The binder, a nanobody, covered a strand of the target together with the helices and loops around it, a surface that mixes hydrophobic side chains, exposed backbone and charged groups. The target was sulfopyruvate decarboxylase from a Deltaproteobacteria bacterium. All structures and binding effects described here were computed, not measured.

Target sequence: MKDSVVHEVVDSLKEAGVKFVSYLPDSWFKKIYFRFLDDPDFITRPVSNEGVGVGLCCGAWLGGMKAVMLMENTGVRMACDQLARLGMSVGLPCFMIIPYRGDIGDKPTYAVAHGKTMLPVLEALQIPYLIVRDEGQIRQGIRRCLTTLSATNYHVALIMGAEVCVEDL

Starting nanobody sequence: QVQLQESGGGLVQAGGSLRLSCKASGITLSTYQTTWYRQAPGKERELVALILPRGGTITVDSVKGRFTISRDNVQNTVYLEMNNLKPEDTAVYYCNAVNPETYGEYWGQGTQVTVSS

Predicted starting complex, target first:
Amino acid sequence: MKDSVVHEVVDSLKEAGVKFVSYLPDSWFKKIYFRFLDDPDFITRPVSNEGVGVGLCCGAWLGGMKAVMLMENTGVRMACDQLARLGMSVGLPCFMIIPYRGDIGDKPTYAVAHGKTMLPVLEALQIPYLIVRDEGQIRQGIRRCLTTLSATNYHVALIMGAEVCVEDL
Amino acid sequence: QVQLQESGGGLVQAGGSLRLSCKASGITLSTYQTTWYRQAPGKERELVALILPRGGTITVDSVKGRFTISRDNVQNTVYLEMNNLKPEDTAVYYCNAVNPETYGEYWGQGTQVTVSS
Repeated sequence: MKDSVVHEVVDSLKEAGVKFVSYLPDSWFKKIYFRFLDDPDFITRPVSNEGVGVGLCCGAWLGGMKAVMLMENTGVRMACDQLARLGMSVGLPCFMIIPYRGDIGDKPTYAVAHGKTMLPVLEALQIPYLIVRDEGQIRQGIRRCLTTLSATNYHVALIMGAEVCVEDL
Repeated sequence: QVQLQESGGGLVQAGGSLRLSCKASGITLSTYQTTWYRQAPGKERELVALILPRGGTITVDSVKGRFTISRDNVQNTVYLEMNNLKPEDTAVYYCNAVNPETYGEYWGQGTQVTVSS
């Protein structure tokens, strides 16, 4: 991931008032995690399970804090129960930033299932999303997602395409 | 040329009903996230309801159970069914369409809804 993209993501989240960051590591987002861990303006917590990360972000919302969950697109499948219970039954939202692994042009064959299932699962859970394929879309994408989340009190996803995540695509 | 045209607004008594329409030309609404917004005098524009490309819907708490968003793919039209209208629902209602993959965004001109007590 280019340093300009990392900078744009971190600055856009800070400008939007995001204070809490939960993440489960993905190789495309490696540089982003170090920026959050090194910045005292963020409370950053790694997790070993995507559902836990969703729960922490919903808990931060309940405590009056804007939060983001960073996870691989397989995390949408792994967190379905937490997303459904917290969003539909409890009314607590989670903002997610997700790499589009297994999209057209992604090389690893293990990512094909991730690419085929992400959008259908998001829509089955009634989660609005925007897909970033250009660096110029990051700021407005974050702003639009958080505005929708605040208005609906429901989950929203920003999906980051390989075009912005991978330097030599 | 892309256009979103709202219609169906007007003056209605409290407890009454209206059906707003947002007809699109130049785009296919089934590939867009379509949203109804409203703006009351002196207030910020606020989201009311949205419909996802595959048909999932969300309404905000203030209108839940009273307003329903839907889409007719043949007519390329999104509707807002408004029931049990209250004076606080008085606003200009705007249709918005955003393509989630391209960020192409379009707005209608708005339609006035006035709810008298």

Numbering is sequential along each chain and follows no antibody scheme. Edited positions belong to the binder, and residues numbered 119 or higher belong to the target.

## Step 1

The starting design received L to F at position 50, in CDR2, and T to R at position 102, in CDR3. L50 had rested against target P128, while T102 had grazed Q137. Against the target, the variant was predicted to perform far worse than the running best. It had no reliable bound structure. Either larger side chain may have crowded the interface, and both were discarded.

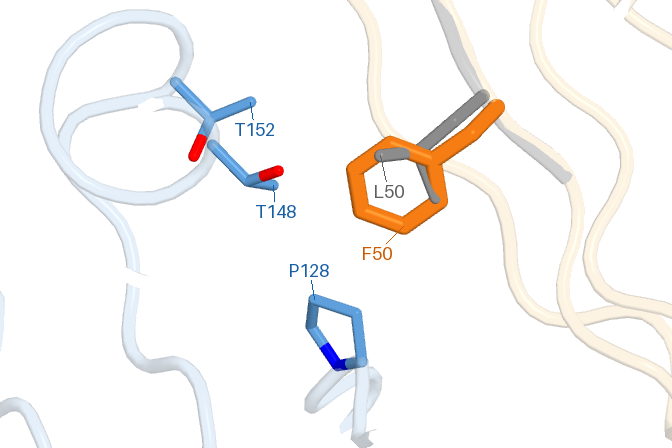
L to F at position 50 is shown with target P128, T148 and T152, the old side chain in gray, the new in orange and target residues in blue. These views use one predicted model apiece and draw its polar contacts as dashes; the discussion ignores those that don't recur across predictions.

## Step 2

The edits were Q to G at position 33, in CDR1, and P to R at position 53, in CDR2. Q33 had hydrogen-bonded to the backbone of target Y129, and P53 had lain against E123. When they were introduced, the modelled complex was far weaker. Its geometry was uncertain. Adding glycine and removing proline could both have loosened the loops.

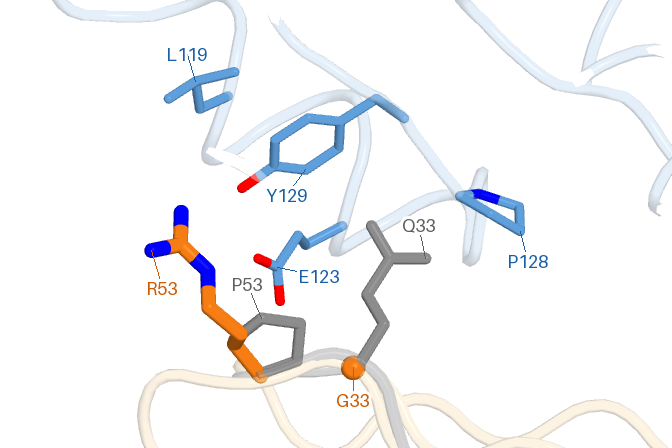
P to R at position 53 and Q to G at position 33 are overlaid on the earlier pose, near target E123 and Y129.

## Step 3

This step combined Q to V at position 33 with E to F at position 101, in CDR3. Q33 had bonded to the target's Y129 backbone, and E101 had contacted I131. The predicted outcome was a large loss of binding. No dependable pose emerged to show which polar-to-hydrophobic replacement mattered.

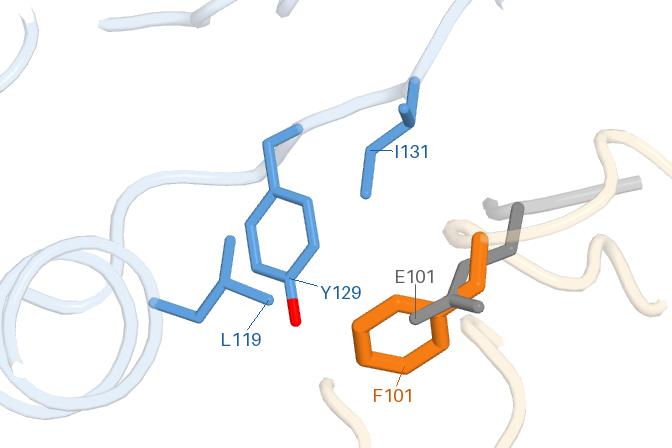
E to F at position 101 is shown with target L119, Y129 and I131.

## Step 4

The edits were Q to A at position 33, T to P at 57, I to L at 58 and T to G at 102. Q33 had bonded to target Y129, I58 had nestled among P128, T152 and Y154, and T57 and T102 had brushed Q126 and Q137, respectively. Versus the running best, the variant was predicted to be much the weaker binder. It could not be placed reliably, perhaps because proline and glycine altered the loop shapes.

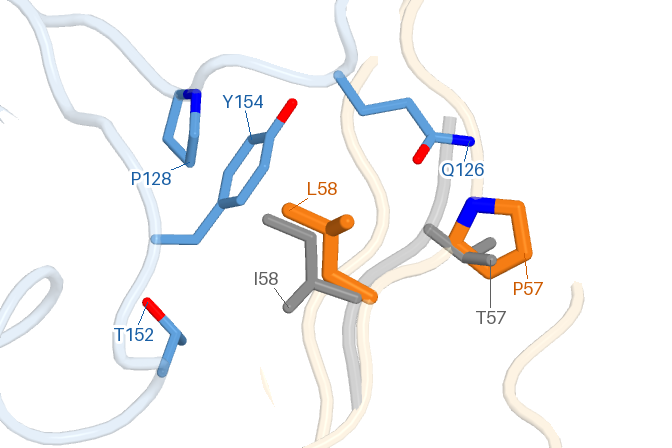
I to L at position 58 and T to P at position 57 are overlaid on the earlier pose, near target Q126, P128, T152 and Y154.

## Step 5

CDR3 received V to L at position 98 and Y to T at position 103. V98 had scarcely reached target L130 and R144, whereas Y103 had spread over L130, I131, V132, Q137, Q140 and G141. Against the target, the variant was predicted to perform better, and it became the running best.

L98 now packed against L130 and R144. T103 stayed against L130 and hydrogen-bonded to Q137, as did the backbone of binder T102. Leucine's longer reach and the new polar contacts may together have outweighed the losses, which included the Q33 bond to Y129, the R54 backbone bond to E123 and the packing of P100 against L130.

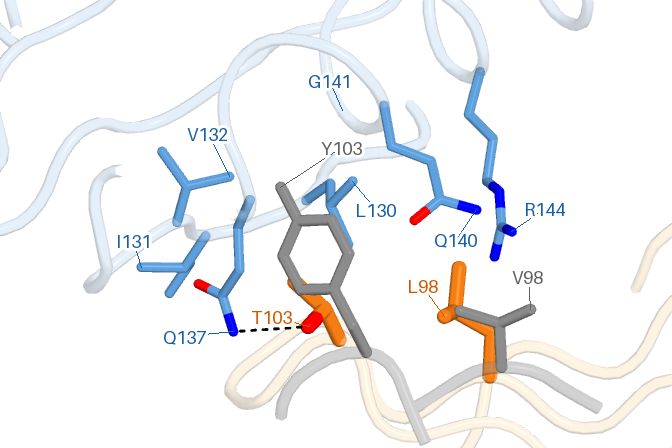
Y to T at position 103 and V to L at position 98 are shown with target L130, Q137, Q140 and R144.

## Step 6

The edits were R to N at position 54, T to S at 57, E to I at 101 and T to S at 103. R54 had formed a salt bridge with target E123, T57 had grazed Q126, E101 had touched I131, and T103 had engaged L130 and Q137. With these edits, the modelled complex was about as tight as before, and they were not kept.

N54 and S103 bonded to the backbones of E123 and I131, respectively. I101 lay against Y129, and S57 made no lasting contact. These new interactions may have offset the lost salt bridge.

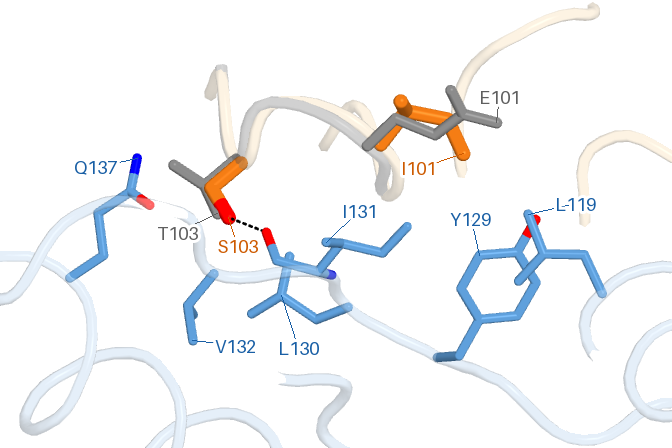
T to S at position 103 and E to I at position 101 are shown with target Y129, I131 and Q137.

## Step 7

This variant carried R to N at position 54, I to W at 58, L to Q at 98 and T to I at 103. On the target, R54 had paired with E123, I58 had covered P128, T152 and Y154, L98 had met L130 and R144, and T103 had bonded to Q137. The computed outcome was a large loss of binding. No trustworthy pose was found. Since N54 had been tolerated in step 6, the other edits were likelier causes.

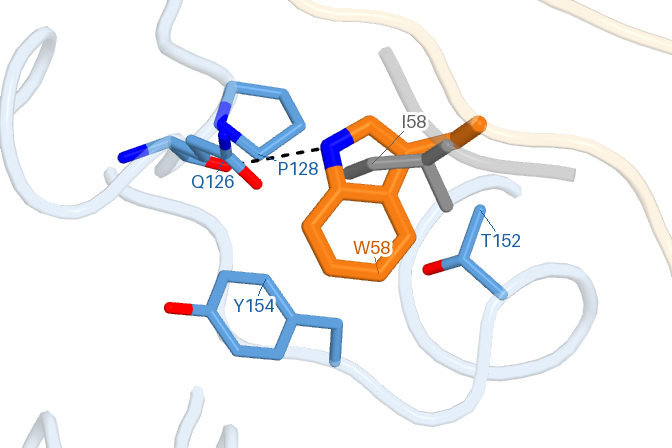
I to W at position 58 is shown with target Q126, P128, T152 and Y154.

## Step 8

The edits were T to S at position 31, in CDR1, and G to A at position 104, in CDR3. Neither old residue had steadily touched the target. Versus the running best, the variant was predicted to be about as good a binder, and it was not adopted. The new residues also stayed clear of the target, probably explaining the tie, although binder T102 lost its backbone bond to Q137.

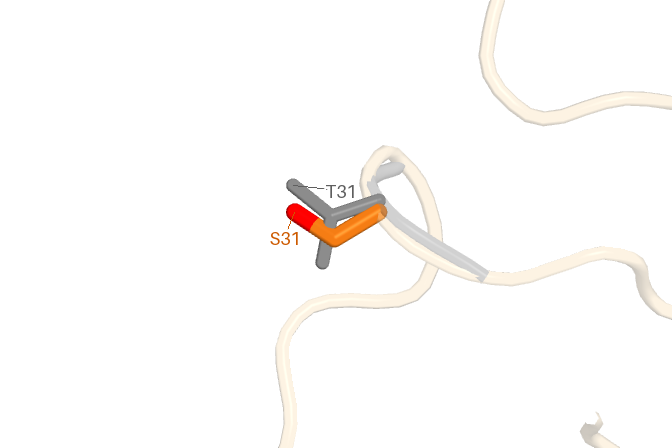
T to S at position 31 is shown, with no target residue near enough to draw.

## Step 9

The edits were Q to T at position 33, L to Y at 52, I to F at 58 and L to D at 98. Q33 had skimmed target P128 and Y129, L52 and I58 had both contacted P128, and L98 had lain against L130 and R144. The variant performed far worse than the running best in the prediction. Its placement was unresolved. Aromatic rings may have crowded P128, and aspartate would suit hydrophobic L130 poorly despite the nearby R144.

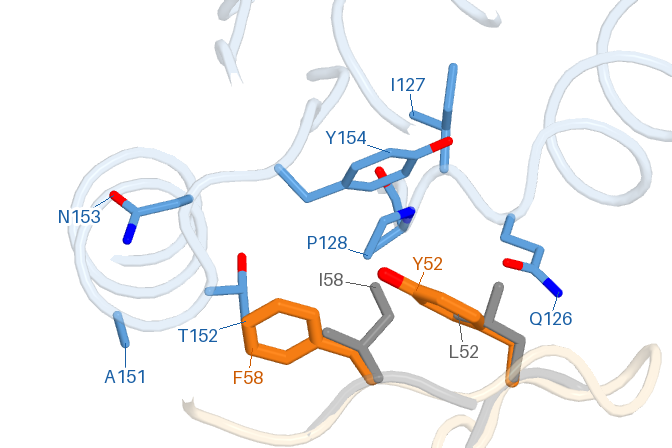
L to Y at position 52 and I to F at position 58 are overlaid on the earlier pose, near target Q126, P128, T152 and Y154.

## Step 10

This step made L to W at position 50, L to F at 52, I to E at 58 and P to D at 100. L50, L52 and I58 had gathered around target P128, while P100 had packed against Y129 and bonded backbone to backbone with I131. When the edits were introduced, the predicted complex was far weaker. No clear binding mode remained, possibly because bulk and charge had displaced compact nonpolar contacts.

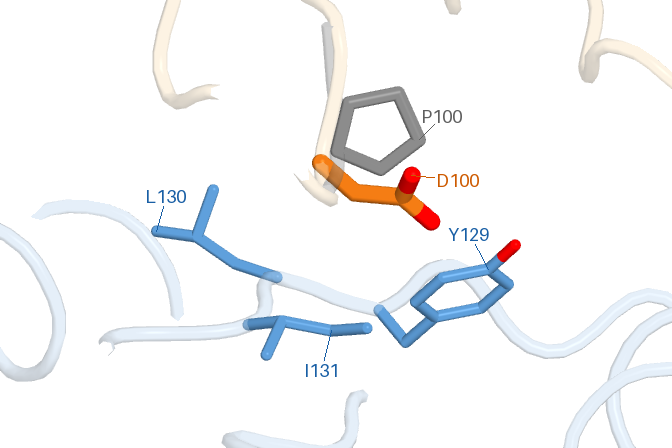
P to D at position 100 is overlaid on the earlier pose, near target Y129, L130 and I131.

## Step 11

The edits were R to G at position 54 and L to R at position 98. R54 had paired with target E123, and L98 had contacted L130 and R144. The expected outcome was a large loss of binding. The pose was unreliable, but repulsion between binder R98 and target R144 was one plausible contributor.

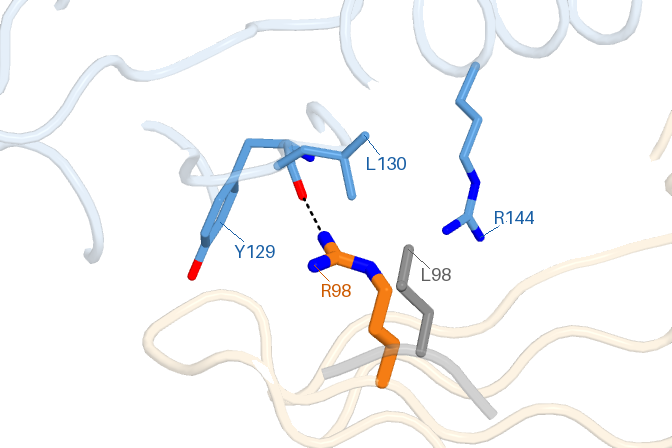
L to R at position 98 is shown with target Y129, L130 and R144.

## Step 12

CDR2 received R to I at position 54 and G to R at position 56. R54 had bridged to target E123, and G56 had just reached Q126. Versus the running best, the variant was computed to be a far weaker binder.

I54 lay against E123 and Q126, while R56 hydrogen-bonded to Q126 and touched Y154. However, the salt bridge was gone, and binder I58 lost its packing against P128 and Y154. The new arginine may have made its contacts at the expense of more useful ones.

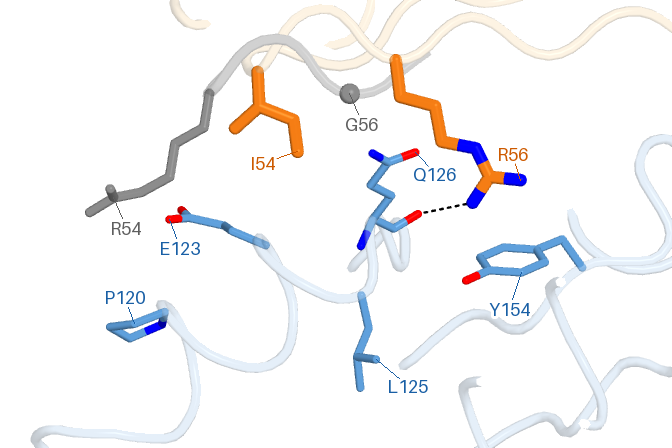
R to I at position 54 and G to R at position 56 are shown with target E123, Q126 and Y154.

## Step 13

The edits were P to R at position 53 and L to S at position 98. P53 had no stable target contact in the running best, whereas L98 had rested on L130 and R144. Against the target, the variant was predicted to fare far worse. It lacked a credible pose. Serine may have been too small and polar to cover L130, and losing proline may have relaxed CDR2.

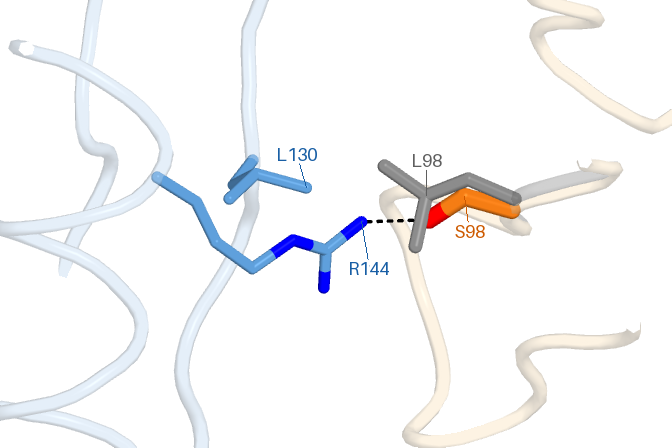
L to S at position 98 is shown with target L130 and R144.

## Step 14

The edits were T to S at position 31, Q to E at 33, T to Q at 103 and G to A at 104. Q33 had skimmed target P128 and Y129, T103 had engaged L130 and Q137, and the other two had no steady contact. When these were introduced, the modelled complex was tighter, and all four were carried forward.

E33 formed a salt bridge with target R144. Q103 kept the packing against L130 and Q137 and hydrogen-bonded to the I131 backbone. S31 and A104 remained out of contact and had been neutral in step 8, so the gain probably came from E33, Q103 or both.

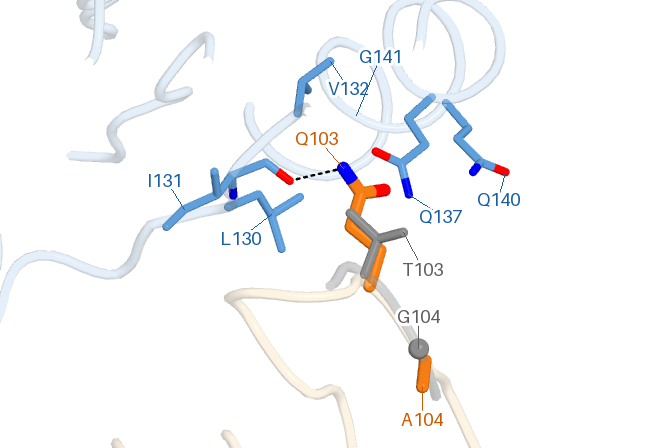
T to Q at position 103 and G to A at position 104 are shown with target L130, I131 and Q137.

## Step 15

This step paired L to H at position 50 with R to Y at position 54. L50 had lightly touched target T148 and T152, and R54 had held E123 through a salt bridge and a backbone hydrogen bond. The predicted outcome was a large loss of binding.

H50 met P128, and Y54 lay against E123 without either polar interaction. Binder L47 lost its packing against T152, as did I58 against Y154, suggesting that the neighbouring hydrophobic patch had also been disturbed.

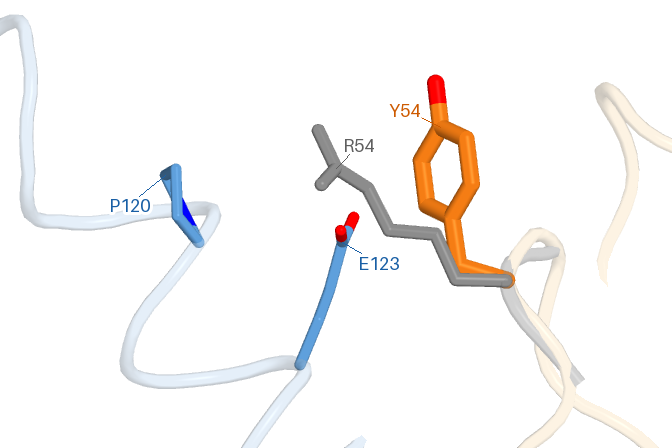
R to Y at position 54 is shown with target P120 and E123.

## Step 16

CDR3 received T to I at position 102 and E to I at position 105. The T102 backbone had bonded to target Q137, and E105 had formed a salt bridge with R144. Versus the running best, the variant was expected to bind far more weakly. No reliable complex was obtained. Removing an acidic partner of R144 was a plausible cause, though not an isolated one.

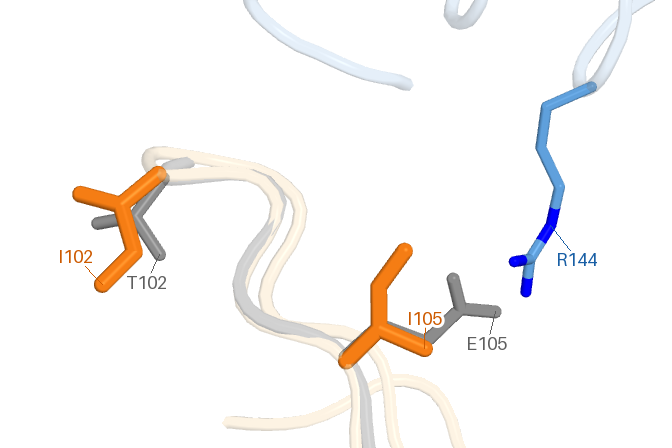
E to I at position 105 and T to I at position 102 are overlaid on the earlier pose, near target R144.

## Step 17

The edits were P to I at position 100 and Q to M at position 103. P100 had touched target Y129, Q103 had touched L130 and Q137, and both had bonded to the I131 backbone. Against the target, the variant was predicted to perform worse than the running best.

I100 kept its backbone bond and added contact with L130, M103 extended to Q140 and G141, and binder E101 gained a salt bridge with R133. These additions apparently did not repay the loss of the Q103 hydrogen bond and the E33 bridge to R144.

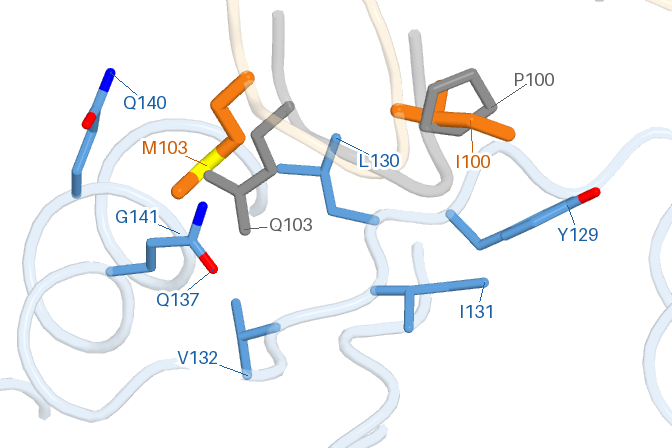
Q to M at position 103 and P to I at position 100 are shown with target Y129, L130, I131 and Q137.

## Step 18

The edits were L to D at position 52 and P to D at position 53. L52 had lain against target Q126 and P128, and P53 had grazed E123. With both introduced, the computed complex was far weaker. Its arrangement was uncertain, but the aspartates may have repelled E123 while giving up nonpolar contact with P128.

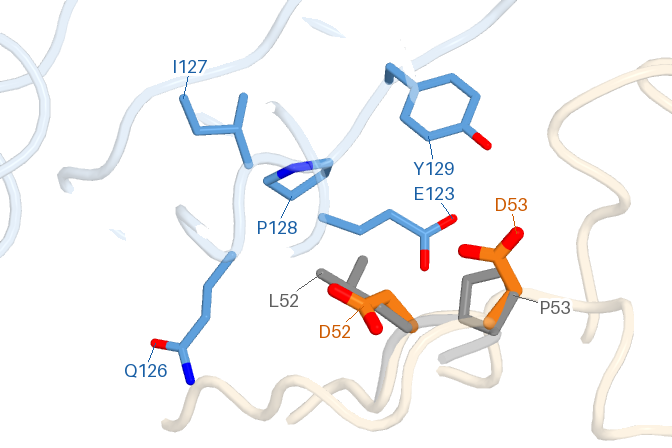
L to D at position 52 and P to D at position 53 are overlaid on the earlier pose, near target E123, Q126 and P128.

## The best design and the target's preferences

The overall best came from step 14 and was predicted to bind far better than the start. It carried T to S at position 31, Q to E at 33, V to L at 98, Y to Q at 103 and G to A at 104.

Final nanobody sequence: QVQLQESGGGLVQAGGSLRLSCKASGITLSSYETTWYRQAPGKERELVALILPRGGTITVDSVKGRFTISRDNVQNTVYLEMNNLKPEDTAVYYCNALNPETQAEYWGQGTQVTVSS

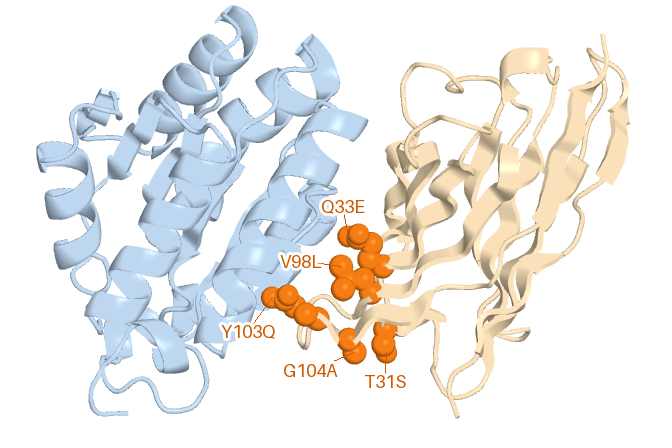
The whole final complex is shown with the target pale blue, the binder pale orange and side chains that differ from the start as orange spheres.

Because edits always came in groups, preferences at single positions remain inferences. The predictions favored acidic side chains at binder positions 33 and 105 around target R144, which also hydrogen-bonded to binder N96. Along the target strand, they favored leucine at 98 against L130, proline at 100 against Y129 with its backbone paired to I131, and a hydrogen-bonding side chain such as glutamine at 103. Aliphatic residues at 47, 52 and 58 suited the patch formed by target P128, A151, T152 and Y154. Position 54 was best served by a polar partner for target E123, either arginine or, in one combination, asparagine.

The predictions went against variants with aromatic or acidic replacements around target P128, polar or charged residues at binder position 98, shortened side chains at 33, or nonpolar replacements at 54, 103 and 105. They also disfavored adding contacts at the cost of the I58 packing or the salt bridges to target R144.